Client: My target is a DUF3107 domain-containing protein from Deinococcus, possibly just one domain of it: MTTKLRIIQIDREEIVIKAATDQVIAEAREAMTSAQGVLTLEKKGWVYHLAGRHIIRLEVEHEDEQDEQKA

My starting antibody Fv is: VH: QVQLQQSGPRLVRPSQTLSLTCAISGDSINKRGNFWSWIRQSPSRGLEWLGRTHARDPDKDDYAVSVKSRITVNPDTSRNQFTLQLNSVTPEDTALYYCARVNGSLGGLGYAFDYWGQGTLVTVSS VL: QSALTQPASVSGSPGQSITISCTGTSSDGVRYDEVSWYQQHPDKAPKVLLYEVSKRPSGVSSRFSGSKSGNTASLTISGLQAEDQADYHCSSSISFGRYVFGGGTKLTVL

Backbone model:
Amino acid sequence: MTTKLRIIQIDREEIVIKAATDQVIAEAREAMTSAQGVLTLEKKGWVYHLAGRHIIRLEVEHEDEQDEQKA
Amino acid sequence: QVQLQQSGPRLVRPSQTLSLTCAISGDSINKRGNFWSWIRQSPSRGLEWLGRTHARDPDKDDYAVSVKSRITVNPDTSRNQFTLQLNSVTPEDTALYYCARVNGSLGGLGYAFDYWGQGTLVTVSS
Amino acid sequence: QSALTQPASVSGSPGQSITISCTGTSSDGVRYDEVSWYQQHPDKAPKVLLYEVSKRPSGVSSRFSGSKSGNTASLTISGLQAEDQADYHCSSSISFGRYVFGGGTKLTVL
């Protein structure tokens, strides 16, 4: 089972993390709770510092691939 | 202006793979804000979104649960086009298939499908 | 079956206003602030009429307006005209860029 995190910003830019840790998800929620909150992420060789006040939505999905992956 | 031109066969036999292509003119498949979808329409189910691709970030690809095990949507940046492959088709996959764009940038129409292809009626029968 | 319920048909006379509803359930995951509406004439692809509930793209008549209340979005067509006779579809996003459509509504102009 993997956990997918989708971060949607005020300009509709999406950042998707296919195998997000509980720590990253908790940090994303924490960053949204204050005017000075910052979420730091690393993806594809870039380090992102996202202002929490610019994150409008977090989507968290626990993927179950067993039934949908059978062919 | 932006135009989506579809191509592909109109008759597919059961158990085979349905393959369609959507060619894009007046826009680039590789823009950060662009998402490219396949949607189908039948009398019994109406409009049904099937899946999307993002040419710059495959992590943003996703598929409808009902077809997730059988579907692939692939961008081809060199040809400015994207494809649908739907495996193991049955007569229930008979539908009018559309490709469509979402432009999620601030100048776009949110999550709405702002440009659509002309439609391709695909019949699945033996 | 659709997560969004629309009436199968609606009718009105020229000059009247009509309203088409698009209703989900409270647990459906649908983003009611992201509802869009599409007009589809026979043998044509759908064309976007409204996005984000009530916003009109350039070139769409102000006779088309949208609203929402709770888990219901509504499309209102004022000053009904013969060319408004078409199918109307609502749509919205759910999680991770997935989308759902309503079942569609056939509008007949009497």

Where does it sit?

Consultant: Mostly on the target's strands. Numbering sequentially along each chain, the heavy chain meets target Asp11 to Glu14, Val16, Lys18, Lys43 and Lys44. The light chain covers target Lys4 to Arg6, Arg57 and Glu59 to Glu61, and also reaches Arg12. All structures and outcomes here are computed predictions, not measurements.

Client: The first trial makes heavy G104T and light S95M. Which binds more tightly, this variant or the start?

Consultant: The variant, by prediction, so it becomes the running best. In heavy CDR3, Thr104 rests against target Arg12, which glycine only grazes. In light CDR3, Met95 makes fuller contact with target Glu59 than serine does. Added packing may explain the gain, but neither mutation can be credited alone.

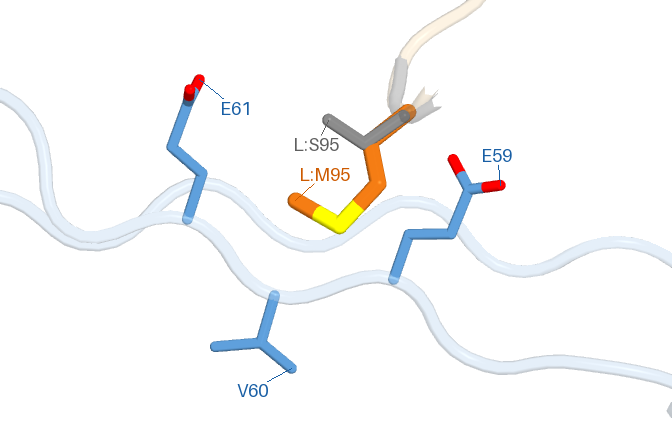
Light S95M beside target Glu59, Val60 and Glu61, with the old side chain gray, the new one orange and target residues blue. The close-ups each come from a single predicted structure, whose polar contacts are dashed; the description keeps to bonds found in a majority of the models.

Client: Heavy D59E with heavy D61P: keep or toss?

Consultant: Toss; predicted binding is far worse. In heavy CDR2, Asp59 lies against target Val16 and Lys18 and forms a salt bridge with Lys43, while heavy Asp61 has no lasting contact. The variant has no reliable pose, so either glutamate's extra length or proline's backbone constraint could be responsible.

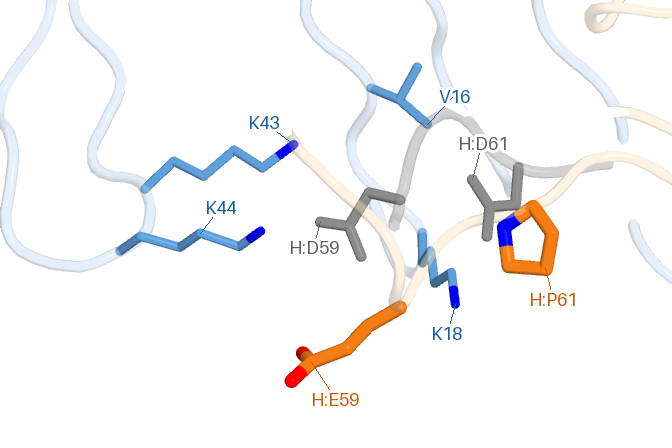
Heavy D59E and D61P laid onto the earlier design's pose, near target Val16, Lys18, Lys43 and Lys44.

Client: How do heavy D59Y and T104E affect the bound state?

Consultant: It is predicted to be greatly destabilised. Tyrosine removes the charge that pairs with target Lys43, and glutamate replaces the threonine lying against target Arg12. An acid near arginine sounds attractive, but the variant cannot be placed confidently enough to show any such pairing.

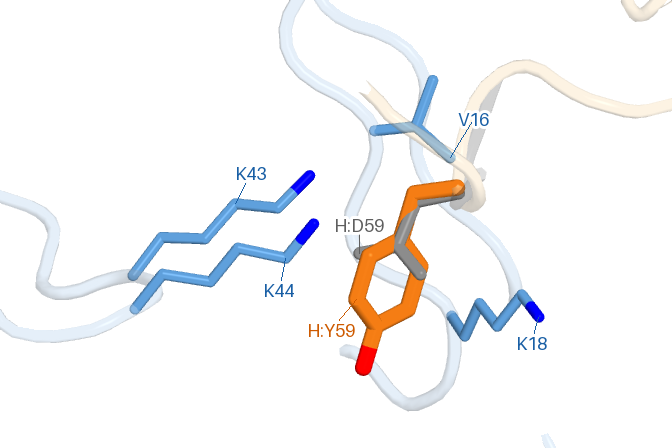
Heavy D59Y laid onto the earlier design's pose, near target Val16, Lys18, Lys43 and Lys44.

Client: Which binds more tightly, light M95D or the running best?

Consultant: The running best is expected to. Aspartate gains a salt bridge to target Arg57, but it also sits against target Glu59, where methionine offers a neutral surface. Repulsion between the two acids probably outweighs the new pair.

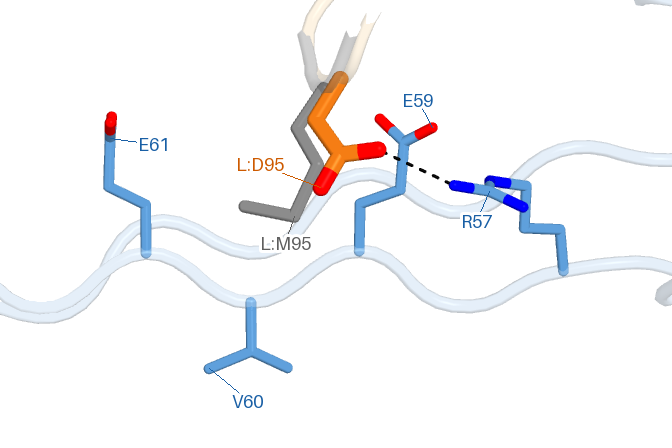
Light M95D with target Arg57, Glu59, Val60 and Glu61.

Client: Keep or toss heavy Y111I?

Consultant: Toss; modelled binding worsens. This heavy CDR3 tyrosine lies against target Arg12, which isoleucine hardly reaches. A broad ring likely suits arginine's flat end better than a short, branched chain. Light Glu34 gains a salt bridge to that arginine, without making up the loss.

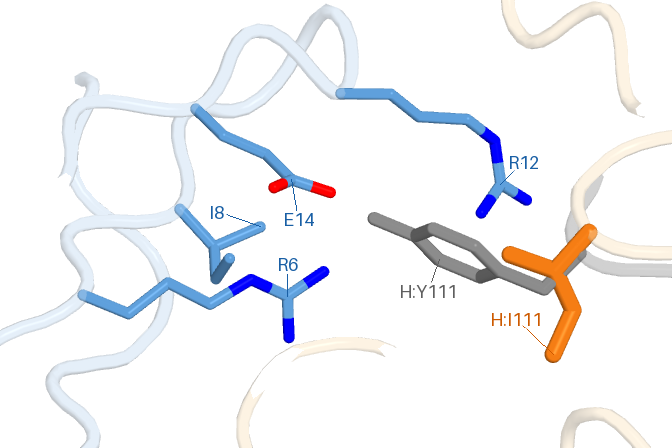
Heavy Y111I with target Arg6, Ile8, Arg12 and Glu14.

Client: What do heavy D57Q and D61E do to the bound state?

Consultant: They destabilise it severely in the prediction. Heavy Asp57 pairs with both target Lys43 and Lys44, and neutral glutamine cannot form those salt bridges. That is a plausible cause, but there is no dependable pose, and the mutation at heavy 61 may contribute.

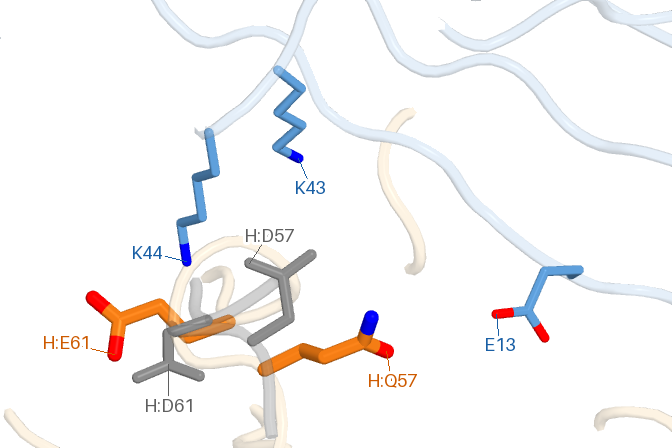
Heavy D57Q and D61E with target Glu13, Lys43 and Lys44.

Client: Compare light F96Y with the running best. Which holds tighter?

Consultant: The running best, by a wide predicted margin. Light Phe96 spans two target strands, touching Lys4, Leu5, Arg6, Glu59, Val60 and Glu61. Tyrosine keeps only target Arg6 and Glu59, with backbone hydrogen bonds to both, while heavy Asp62 gains a salt bridge to that arginine. The added hydroxyl seems to stop the ring from settling across the whole patch.

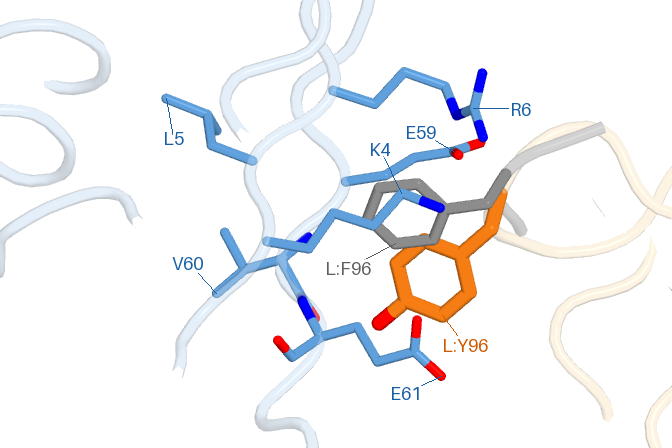
Light F96Y with target Lys4 to Arg6 and Glu59 to Glu61.

Client: Heavy D57P together with light F96Y: keep or toss?

Consultant: Toss; computed binding is much weaker, and no trustworthy pose emerges. Proline removes the acid facing target Lys43 and Lys44. Since the tyrosine is already very costly alone, this trial says little about proline itself.

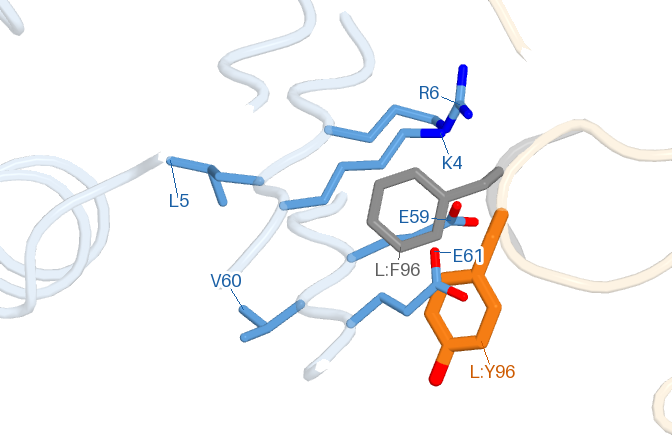
Light F96Y with target Lys4, Leu5, Arg6, Glu59, Val60 and Glu61.

Client: How does the bound state respond to heavy K60N and G110V?

Consultant: It is predicted to be less stable. Heavy Lys60 hydrogen-bonds to the backbone of target Glu14; asparagine still bonds to that residue and leans on target Val16. Heavy Val110 presses on target Arg12, which glycine merely brushes, but heavy Tyr111 loses its contact there. Valine may displace a better partner, though the two mutations are not separated.

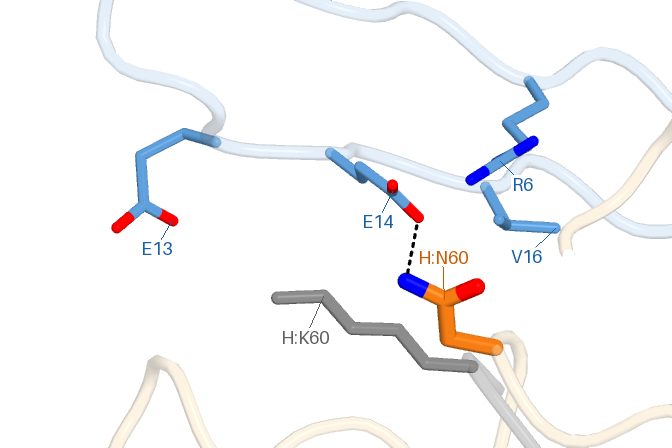
Heavy K60N with target Arg6, Glu13, Glu14 and Val16.

Client: Take heavy Y111H with light R31S, E52D and M95E. Is that or the running best the tighter binder?

Consultant: The running best, by far, in the prediction. Heavy His111 scarcely reaches target Arg12, and heavy Thr104 loses its packing there, although light Asp52 preserves the salt bridge. Light Ser31 gives up contact with target Arg57, and light Glu95 sets an acid against target Glu59. Several losses may be adding up.

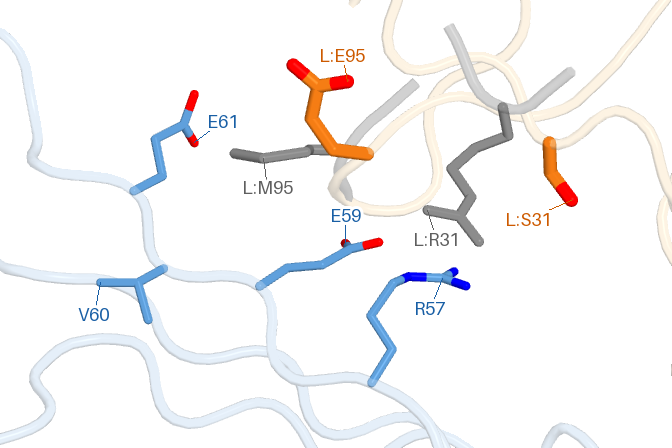
Light M95E and R31S with target Arg57, Glu59, Val60 and Glu61.

Client: Is light R98Y one to keep or toss?

Consultant: Toss; predicted binding falls sharply. Light Arg98 forms a salt bridge with target Glu61, despite sitting near the positive target Lys4. Tyrosine offers only a hydrogen bond, and light Phe96 slips off target Leu5 and Arg6. The arginine may therefore also help seat that ring.

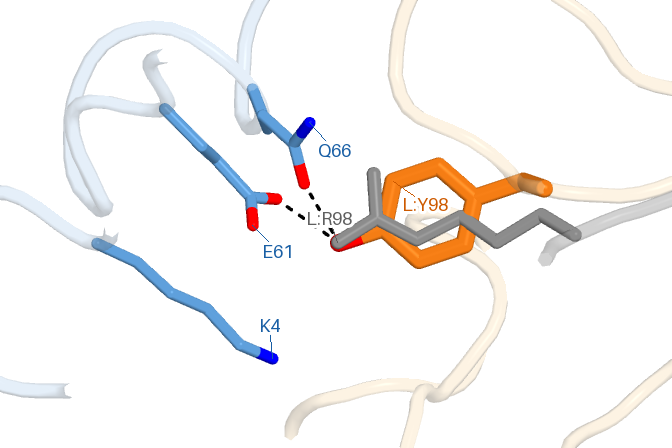
Light R98Y with target Lys4, Glu61 and Gln66.

Client: What is the impact of heavy R52Y on the bound state?

Consultant: The modelled complex is destabilised. Heavy Arg52 pairs with target Glu14, whereas tyrosine finds no steady partner, and heavy Asp59 loses contact with target Val16. The salt bridge appears worth the cost of placing arginine near target Arg6.

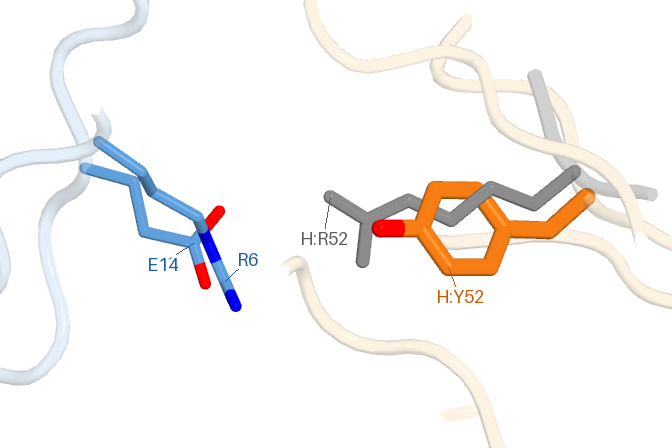
Heavy R52Y with target Arg6 and Glu14.

Client: Does heavy D59N with light E52D bind more tightly than the running best?

Consultant: No, it is expected to bind more weakly. Heavy Asn59 stays against target Val16 and Lys18 and adds a hydrogen bond to the valine's backbone, but the salt bridge to target Lys43 disappears. So does the one from heavy Asp57 to target Lys44. Light Asp52 still pairs with target Arg12, so the lost lysine pairings are the likelier cause, though unproven.

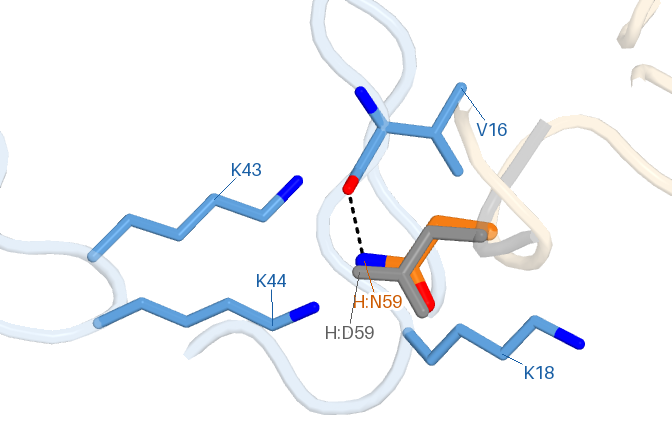
Heavy D59N with target Val16, Lys18, Lys43 and Lys44.

Client: Heavy F35Y with light R31Y, I94L and M95S: keep or toss?

Consultant: Keep; predicted binding improves, and all four enter the running best. In light CDR1, Tyr31 retains contact with target Arg57 without arginine's like charge, and adds packing and a hydrogen bond to target Glu59. Heavy Tyr35 meets target Glu14 more fully than phenylalanine does. Light Leu94 just grazes target Arg6, and light 95, serine again, still touches target Glu59. Relieved repulsion is an appealing explanation, but the credit belongs to the group.

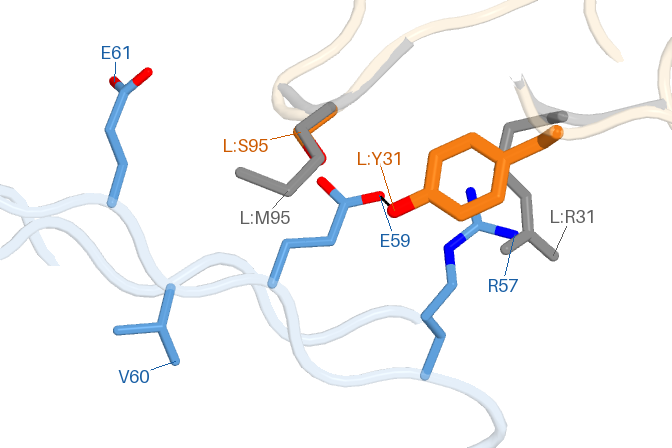
Light R31Y and M95S with target Arg57, Glu59, Val60 and Glu61.

Client: How would you characterise the effect of heavy G33F on the bound state?

Consultant: It is stabilised in the prediction, making this the running best. Glycine at this heavy CDR1 position has no steady contact, while phenylalanine lies across target Asp11, Arg12 and Glu13. Charged residues have carbon stretches that a ring can cover, which probably accounts for the gain.

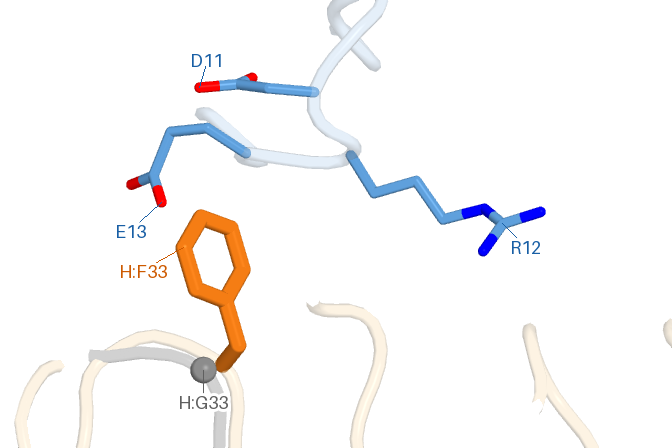
Heavy G33F with target Asp11, Arg12 and Glu13.

Client: Which is tighter, heavy D59Q with light Y31Q or the running best?

Consultant: The running best is predicted to be far tighter. Heavy Gln59 only skims target Val16, Lys18 and Lys43, and heavy Asp57 loses target Lys44. Light Gln31 drops the tyrosine's contacts with target Arg57 and Glu59. Two separate patches loosen together, so the blame cannot be divided.

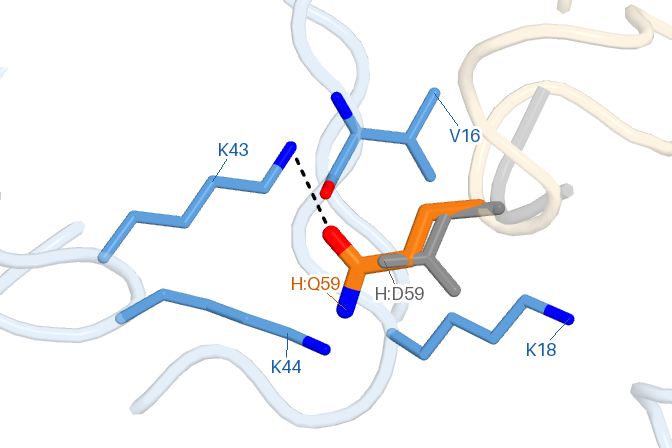
Heavy D59Q with target Val16, Lys18, Lys43 and Lys44.

Client: Heavy T104I: keep or toss?

Consultant: Toss; computed binding is far worse. Both side chains rest on target Arg12, so that contact does not explain it. Elsewhere, heavy Arg52 loses its salt bridge to target Glu14, which hydrogen-bonds to heavy Tyr35 and Tyr111 instead. The bulkier isoleucine may force an unfavourable rearrangement.

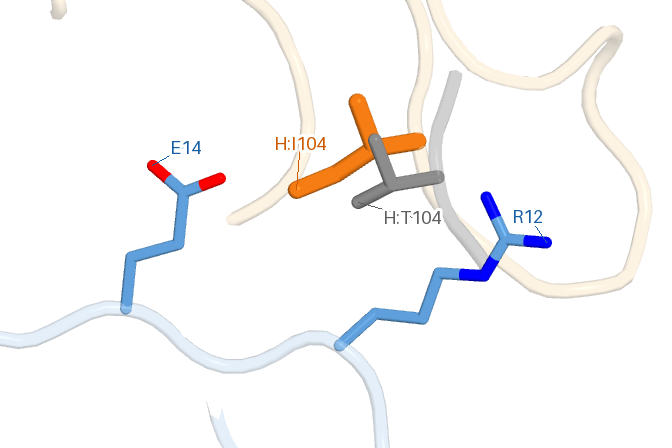
Heavy T104I with target Arg12 and Glu14.

Client: Which design is best overall?

Consultant: The one carrying heavy G33F, F35Y and G104T with light R31Y and I94L; light 95 is back to its original serine. Its predicted binding is far better than the start's, with moderate confidence in the interface. Its sequence is: VH: QVQLQQSGPRLVRPSQTLSLTCAISGDSINKRFNYWSWIRQSPSRGLEWLGRTHARDPDKDDYAVSVKSRITVNPDTSRNQFTLQLNSVTPEDTALYYCARVNTSLGGLGYAFDYWGQGTLVTVSS VL: QSALTQPASVSGSPGQSITISCTGTSSDGVYYDEVSWYQQHPDKAPKVLLYEVSKRPSGVSSRFSGSKSGNTASLTISGLQAEDQADYHCSSSLSFGRYVFGGGTKLTVL

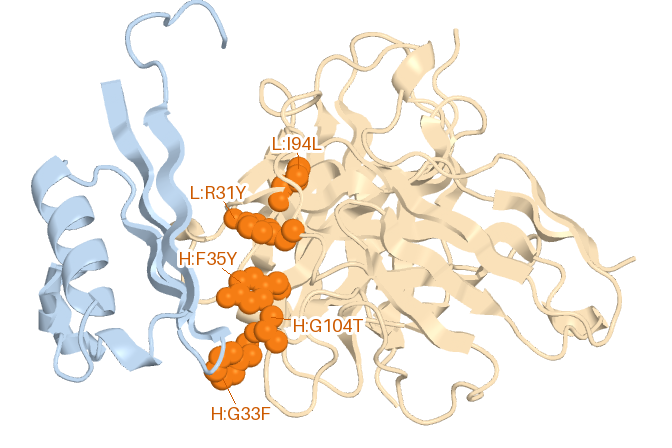
The whole final complex, with the target pale blue, the binder pale orange and side chains that differ from the start as orange spheres.

Client: So what does this target want from a binder?

Consultant: The predictions favour aromatic packing framed by matched charges. The rings are light Phe96 across two target strands, heavy Phe33 over target Asp11 to Glu13, and heavy Tyr111 on target Arg12, which a small threonine at heavy 104 also meets. The best-supported charges are heavy Arg52 for target Glu14 and light Arg98 for target Glu61. Combined mutations also point, less certainly, to aspartates at heavy 57 and 59 facing target Lys43 and Lys44, and tyrosine at light 31 against target Arg57 and Glu59.

The predictions disfavour trading those salt bridges for neutral contacts, an acid at light 95, isoleucine at heavy 104 or 111, and even an added hydroxyl on light Phe96. They favour adding packing where a side chain makes little contact, provided the existing contacts stay in place.